# A nanobody against ribosomal protein bS6

The target is bS6 from Chloroflexota, a protein of the small ribosomal subunit. The site spreads across its β-strands and onto neighboring loops and a helix, mixing charged side chains with hydrophobic ones.

Target sequence: MKRYELMWIIGGLLDDQAAEESLSNVTKSISLPKKSKITKAEIWAKRKLSYIINNFEEGTYFLADIEAEPESIIQLENILKENVSVIRHLITIKEKFKPYKVSTK

Starting nanobody: EVQLVESGGGLVQPGGSLRLSCAASRFTYDLLTMYWVRQAPGKGLEWVSEIRGYYGSTKYPDSVKGRFTISRDNAKNTLYLQMNSLRPEDTAVYYCAAFDFVISPGDNLRPVYYRGQGTLVTVSS

Predicted structure:
């Protein structure tokens, strides 16, 4: 398994309870037995979008740390694409625990 | 357009304390992931604290855990690093940094990193 960072946006400004419910539902959908495991997930921000996306002017942002088999990333991408509430997402390889660890000795 | 300006560095004796501040313009801290990183003379960047997410969860490496505390004050648009029990090996330039997501017209969602100019902390007798 490798470490990934997942970010996604739900259309609209969800109140705290709705945001926690959405977080739980999305994280369950991308927790695949023996393929992917959410190690941390949280509400990241609630804010206005820089332009309208799918008739939403605002979004609720989520951030998660994931351990996953590299072969399963395509499946995770498809789950997020098929979720009608998710207006944007991004999965990136997480650098060794922190982005500021040494590349500039 | 986020601008980060660190302050509060200086000379302090071993075992002393120091509080760093990071003033931000044009942002609300509950919308960003914020970091403190440091660079000791002749060495690379080392992460020393993180505050992230809507509720402000925090994280520290073992080298500073229990001695350093990151916090933020949204009313003042200010990030802090309280440094206690300072050691000579904590001598470094300390940078305030931020991580955000942007949705550019025509672009996908992508991460953006911001960093200030740094403030020098010297721990010496």
């Amino acid at each position: 398994m490798k470490r990934y960072e997942l970010m996604w946006i739900i259309g609209g400004l969800l109140d705290d309870q709705a945001a926690e419910e959405s977080l739980s539902n999305v994280t369950k959908s991308i927790s695949l037995p023996k393929k992917s495991k959410i190690t941390k997930a949280e509400i990241w921000a609630k804010r206005k979008l820089s332009y309208i996306i799918n008739n939403f002017e605002e979004g609720t942002y989520f951030l998660a740390d994931i351990e996953a088999e590299p072969e399963s990333i395509i499946q995770l991408e498809n789950i997020l694409k098929e979720n009608v509430s998710v207006i944007r997402h991004l999965i990136t390889i997480k650098e060794k625990f922190k982005p500021y660890k040494v590349s500039t000795k | 357009e986020v601008q980060l300006v660190e302050s509060g560095g200086g000379l302090v004796q071993p075992g002393g304390s120091l509080r760093l501040s990071c003033a931000a313009s044009r942002f609300t801290y509950d919308l960003l992931t914020m970091y403190w990183v440091r660079q000791a003379p002749g060495k690379g960047l080392e992460w020393v604290s993180e505050i992230r997410g809507y509720y402000g969860s925090t994280k520290y490496p073992d080298s500073v855990k229990g001695r350093f505390t990151i916090s933020r004050d949204n009313a003042k648009n200010t990030l802090y690093l309280q440094m206690n029990s300072l050691r000579p090996e904590d001598t470094a330039v300390y940078y305030c940094a931020a991580f955000d997501f942007v949705i550019s017209p025509g672009d996908n969602l992508r991460p953006v990193y911001y960093r200030g100019q740094g403030t020098l902390v010297t721990v010496s007798s």

All structures and binding outcomes here are computational estimates, and none has been measured. Residues are numbered sequentially along each chain, without an antibody numbering scheme. Each variant is made from, and compared with, the working design: the best so far, initially the starting nanobody.

## CDR2 and the acidic side of the site

Does the Y55D/S57D variant bind less well than the working design? Yes, it is predicted to bind less well. Beforehand, the binder's S57 hydrogen-bonds to target K40 and E42, while its Y55 grazes target D16, E20 and I43. The variant cannot be placed reliably, so its contacts are unknown. Repulsion is a plausible cause, since two carboxylates arrive beside three acidic target residues.

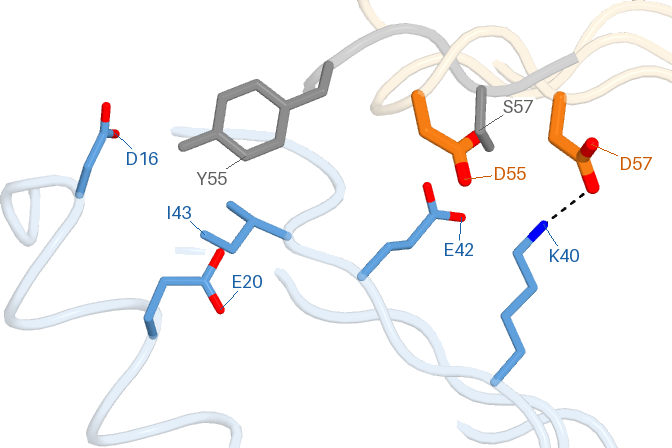
Y55D/S57D, with old side chains in gray, new ones in orange, and target D16, E20, K40, E42 and I43 in blue. Only one of the repeated predictions is pictured each time, with dashes for its possible hydrogen bonds; some don't hold up in repeat predictions, and the text doesn't count them.

## CDR3 and CDR1 around target W44, R47 and Y51

Does F99P/R110E bind more tightly than the working design? No, less tightly, by prediction. Binder positions 99 and 110 only brush target W44 and L90, respectively, both before and after. Some packing even appears elsewhere, so the contacts do not explain the loss. Proline may distort the base of CDR3, or the charge reversal may hurt; the pair cannot tell us which.

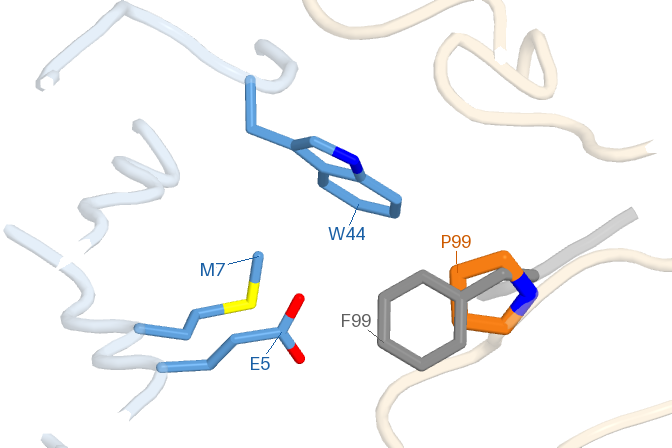
F99P beside target E5, M7 and W44.

Imagine a binder that differs from the working design only by A98V. How would its affinity compare? Predicted affinity is roughly unchanged. Neither alanine nor valine keeps a consistent contact with the target, and a new hydrogen bond from binder N108 to the backbone of target H89 brings no evident benefit.

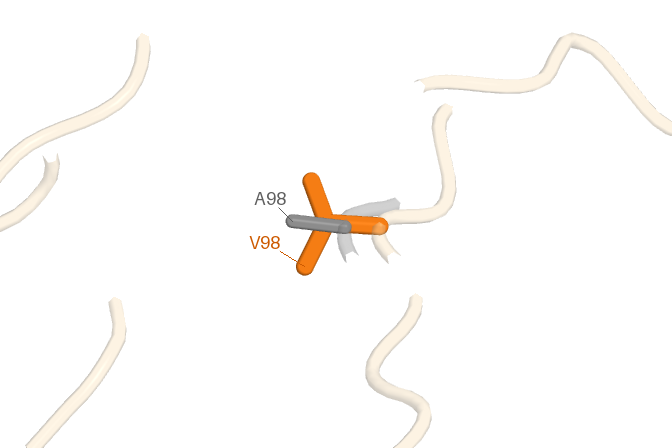
A98V, with no target residue near enough to draw.

Does D30W/P105W weaken binding? No, it is modelled to bind just as well. At binder position 30, tryptophan skims target R47, where aspartate has no lasting contact. At 105, it rests against target Y51, as proline does. The extra bulk seems to find little useful surface to bury.

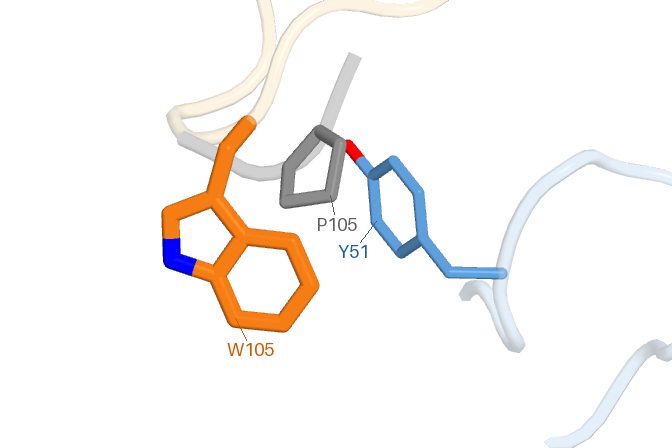
P105W beside target Y51.

Does D30L, a smaller hydrophobic substitution, tighten binding? No, computed binding is about as tight as before. Like tryptophan, leucine reaches only the fringe of target R47. Three very different side chains fare alike at position 30, which suggests that it lies outside the part of the interface that matters.

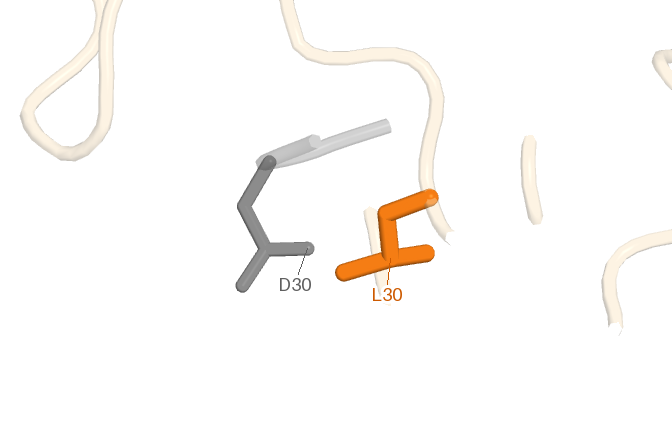
D30L, with the old binder laid onto the new pose and no target residue close enough to draw.

Suppose the only substitution is D100T. What happens to affinity? It is predicted to fall. The binder's D100, in CDR3, forms a salt bridge with target R47, and the threonine variant yields no trustworthy model of the complex. Threonine can make hydrogen bonds but carries no charge, so loss of the ion pair is the likely cost.

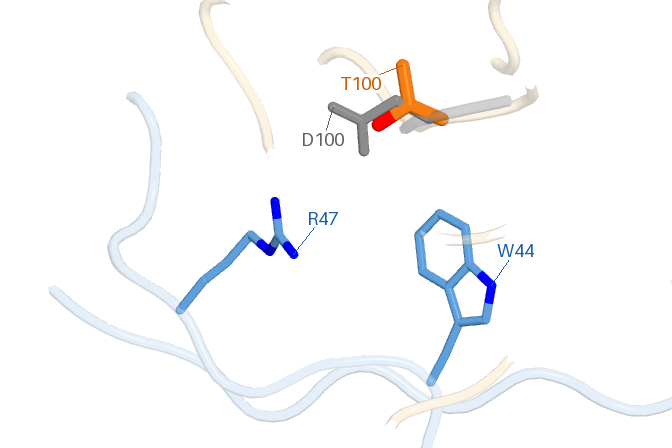
D100T beside target W44 and R47.

Does L32P bind less well than the working design? No, it is predicted to bind better, and it becomes the working design. Leucine at this CDR1 position lies against target W44; proline keeps that contact and adds target A45. Elsewhere, binder Y35 gains a hydrogen bond to target Y100, and binder L109 meets target I9. Proline's ring restricts the backbone and may hold CDR1 in a shape that suits this surface.

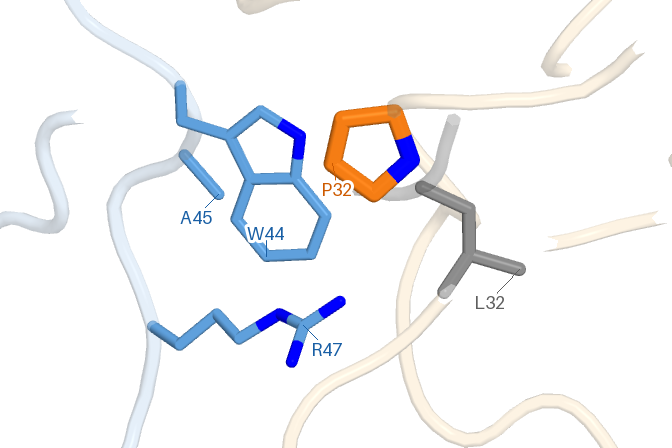
L32P beside target W44, A45 and R47.

With P32 in place, does S104D bind more tightly? No, just as tightly in the calculation. This CDR3 position hydrogen-bonds to target Y51 through its backbone, which serine and aspartate supply equally. The bond from binder Y35 to target Y100 disappears without apparent cost.

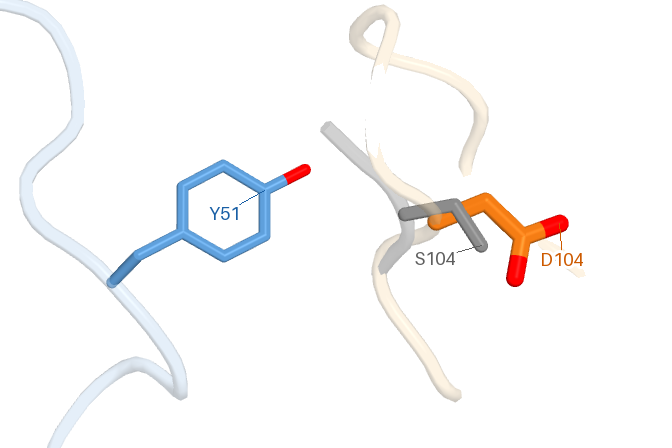
S104D beside target Y51.

Picture the working design with Y29R alone. Where does its affinity land? It is expected to be comparable. The CDR1 tyrosine leans on target R47, and arginine does too, although it brings two positive charges together. Arginine's long chain and flat tip may preserve enough packing to make that tolerable.

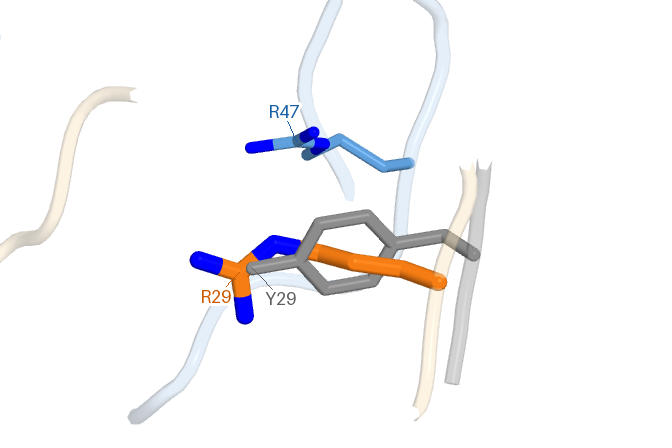
Y29R beside target R47.

## The rim near target K40 and the C-terminal tail

Does S57W loosen binding? No, the variant is predicted to hold just as well. The binder's serine hydrogen-bonds to target K40, whereas tryptophan lies against that lysine. Binder R52 also loses its close approach to the like-charged K40, while binder Y35 loses contact with target Y100. These gains and losses may cancel.

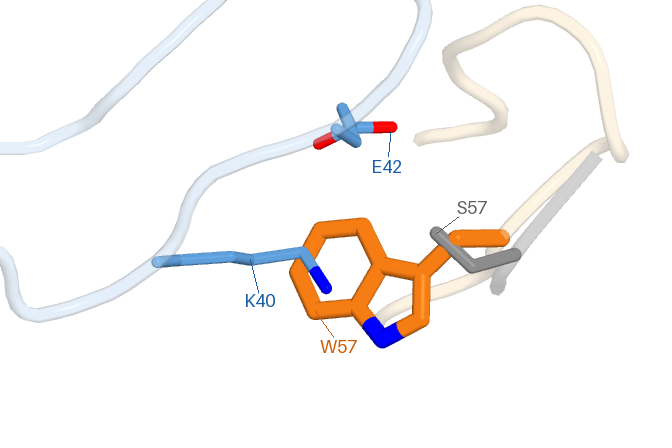
S57W beside target K40 and E42.

Does Y114W bind more tightly than the working design? No, modelled binding stays level. At the end of CDR3, tyrosine and tryptophan both sit against target K101. Either ring can presumably cover the lysine's hydrocarbon stem, leaving little for the larger one to add.

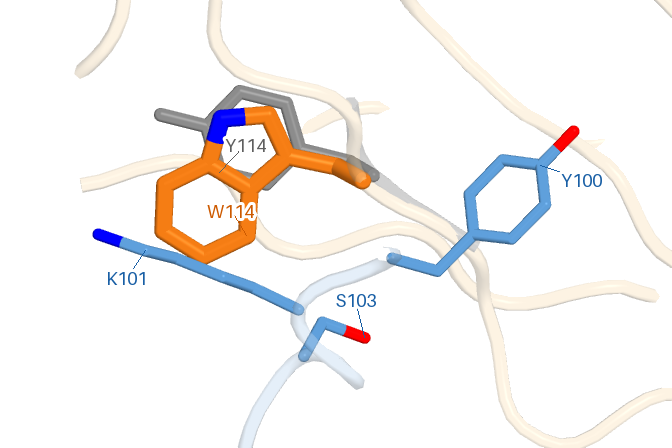
Y114W beside target Y100, K101 and S103.

## Across the strands and adjoining loops

Imagine making F99V/S104D together. How would affinity compare? Predicted affinity is higher, and both substitutions join L32P in the working design. Binder position 104 keeps its backbone bond to target Y51. At 99, phenylalanine lightly touches target W44 and L63, and valine lightly touches target W44 and P99. New packing appears elsewhere, with binder Y35, Y54 and I103 meeting target P99, D16 and R88, respectively, though some other contacts go.

Since S104D alone makes no clear difference, the gain points to F99V, by itself or in concert with D104. The smaller side chain may let the surrounding loops settle more favorably.

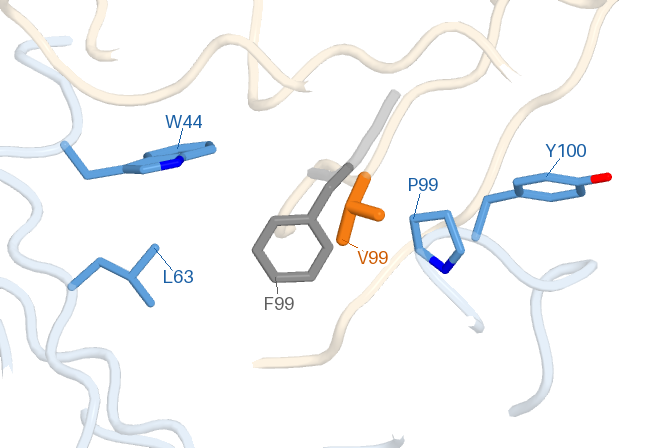
F99V beside target W44, L63, P99 and Y100.

Does R52L bind less well than this working design? Yes, the prediction is weaker binding. From CDR2, arginine forms salt bridges with target E42 and D65 and presses against E42 and L63. Leucine retains only the packing with E42. It also removes a positive charge from beside target K40 and K94, but the bridges and the longer reach appear to be worth more than that relief.

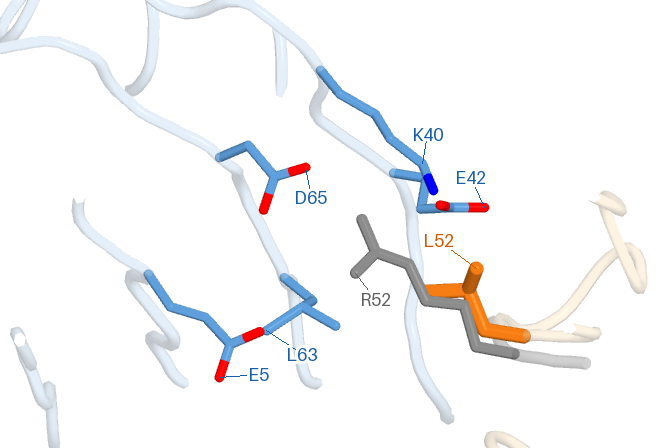
R52L among target E5, K40, E42, L63 and D65.

Does D107L bind more tightly? Yes, it is computed to bind more tightly, and it is carried forward. The CDR3 aspartate makes only glancing contact with target Y51 and R88. Leucine nestles against Y51, and its backbone hydrogen-bonds to R88. Binder V37 also gains packing with target F97, while binder I103 gives up contacts with target I9, S50 and Y51. A nonpolar side chain probably suits the tyrosine ring better than a carboxylate, which is costly to strip of water.

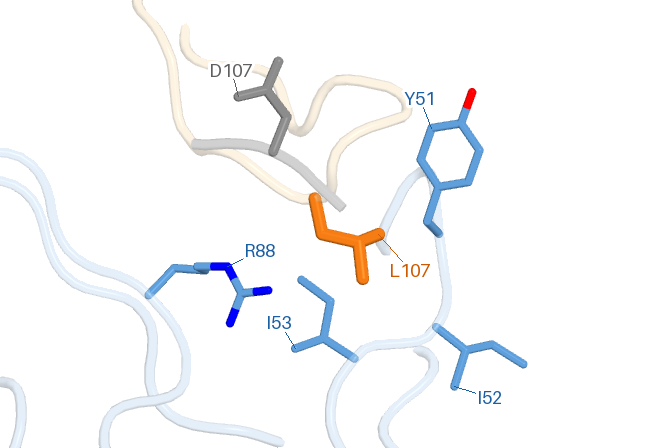
D107L beside target Y51, I52, I53 and R88.

Consider a version differing only by Y55R. Would affinity shift? It is predicted to stay roughly the same. The CDR2 tyrosine hydrogen-bonds to D16 on the target's helix, and arginine instead forms a salt bridge with target E20. One polar contact replaces another, apparently in an even trade.

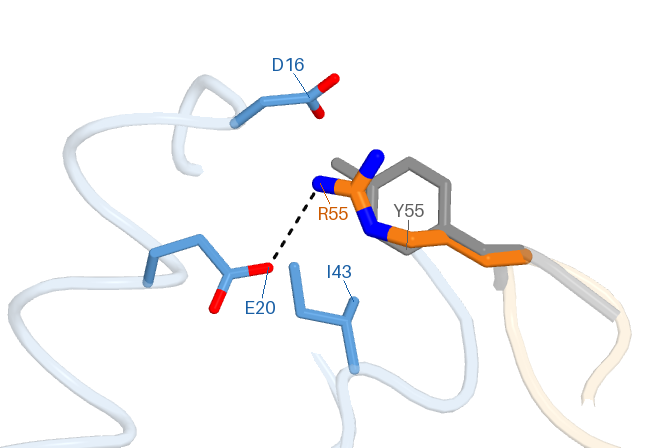
Y55R beside target D16, E20 and I43.

Does D104N/L109S bind less well than the working design? Yes, far less well, according to the prediction. The binder's L109 fits against target M7, I9, H89 and L90, whereas serine scarcely reaches L90. At binder position 104, a faint contact with target Y51 becomes a backbone hydrogen bond. Neither substitution is tried alone, but uncovering that largely hydrophobic patch is the likelier cause.

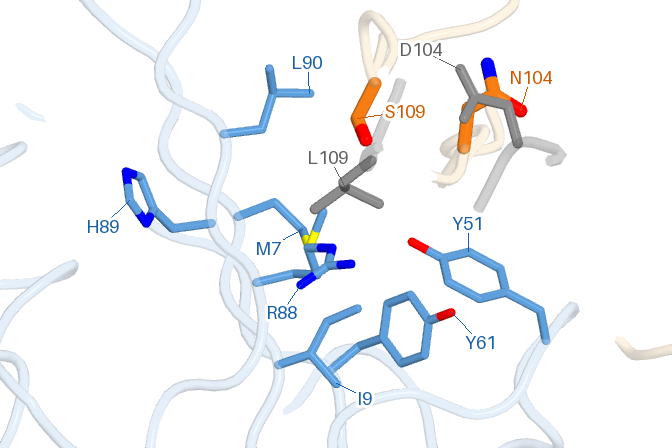
D104N/L109S with target M7, I9, Y51, Y61, R88, H89 and L90.

Does D100S/R110Y tighten binding? No, it is expected to bind less tightly. At binder position 100, the salt bridge to target R47 becomes a hydrogen bond, while position 110 only grazes target L90 with either side chain. Binder D30 picks up a salt bridge to R47, yet the variant still falls behind. Together with D100T, this suggests that the charge belongs at 100, although R110Y may contribute to the loss.

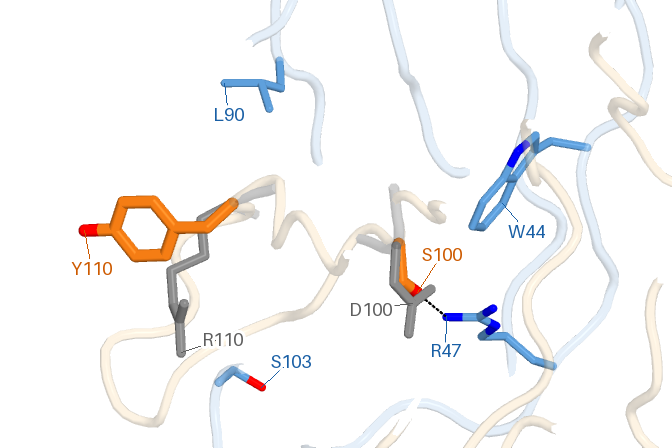
D100S/R110Y with target W44, R47, L90 and S103.

Take the working design with only G53Q added. How does affinity compare? Computed affinity is comparable. The CDR2 glycine just brushes target E42, I43 and W44, and glutamine finds no steady partner. Contacts shift elsewhere, with binder Y54 gaining a hydrogen bond to target K46 and binder V37 leaving target F97, to no clear net effect.

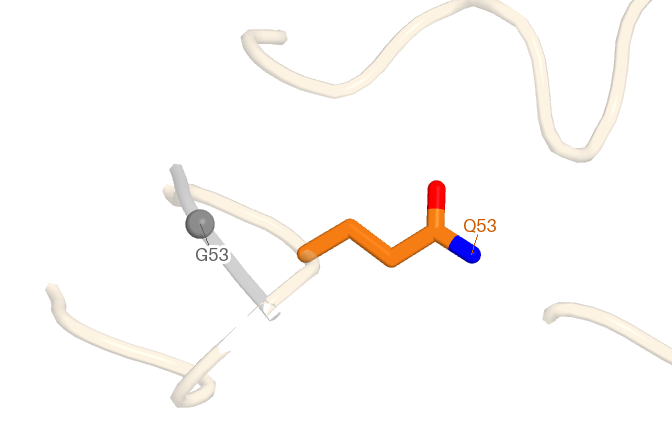
G53Q, with the old binder laid onto the new pose and no target residue within drawing range.

Does F101E bind less well than the working design? Yes, predicted binding is far weaker. The CDR3 phenylalanine sits among target M7, W44 and L90, and its backbone hydrogen-bonds to target R47. With glutamate, no dependable binding arrangement emerges. Replacing an aromatic ring with a charge on this nonpolar surface probably both forfeits the packing and penalizes burial.

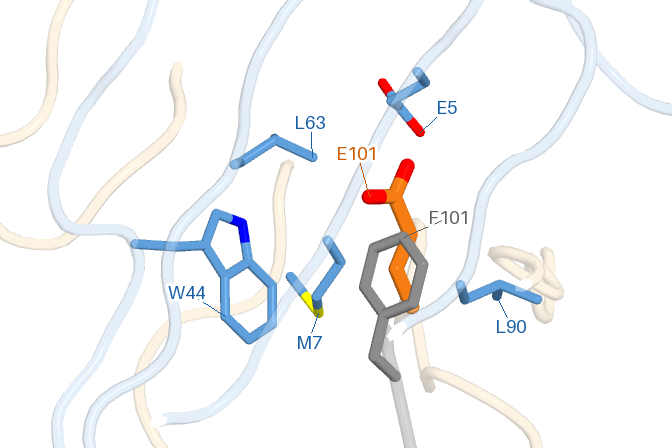
F101E laid onto the earlier design's pose, with target E5, M7, W44, L63 and L90.

## The whole interface

The best design of the series carries L32P/F99V/S104D/D107L. It is predicted to bind far better than the starting nanobody, and its interface is modelled with confidence.

Final sequence: EVQLVESGGGLVQPGGSLRLSCAASRFTYDLPTMYWVRQAPGKGLEWVSEIRGYYGSTKYPDSVKGRFTISRDNAKNTLYLQMNSLRPEDTAVYYCAAVDFVIDPGLNLRPVYYRGQGTLVTVSS

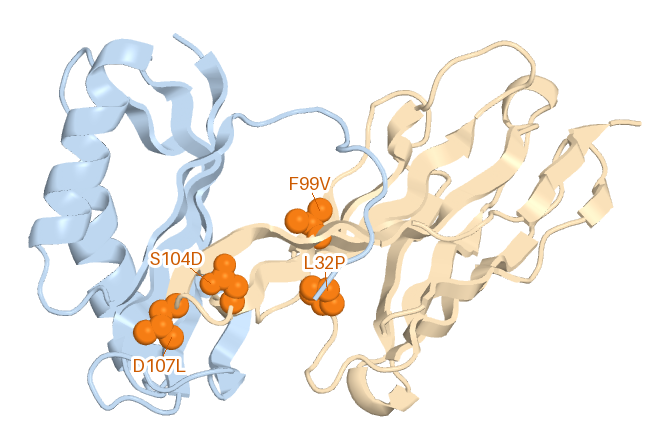
The final complex, with the target in pale blue, the binder in pale orange, and side chains that differ from the start as orange spheres.

What, then, does this target want from a binder? The predictions favor a hydrophobic CDR3 surface: an aromatic F101 against target M7, W44 and L90, an aliphatic L109 over target M7, I9, H89 and L90, and L107 against target Y51. Around it they favor matched charges, with binder D100 facing target R47 and binder R52 reaching target E5, E42 and D65. Near target W44, they prefer proline at binder position 32 and, at least alongside D104, valine at 99. Binder Y54 also pairs its backbone with target I43 and W44, though no variant tests its importance.

Binder positions 29, 30, 53, 55, 57, 98, 105 and 114 each accept a substitution with little predicted change, and extra bulk there earns nothing. The substitutions to avoid, on these predictions, are those that put a charge at 101, remove the charge at 52 or 100, or, judging from paired substitutions, make 109 small and polar or bring acids to 55 and 57 beside the target's own carboxylates.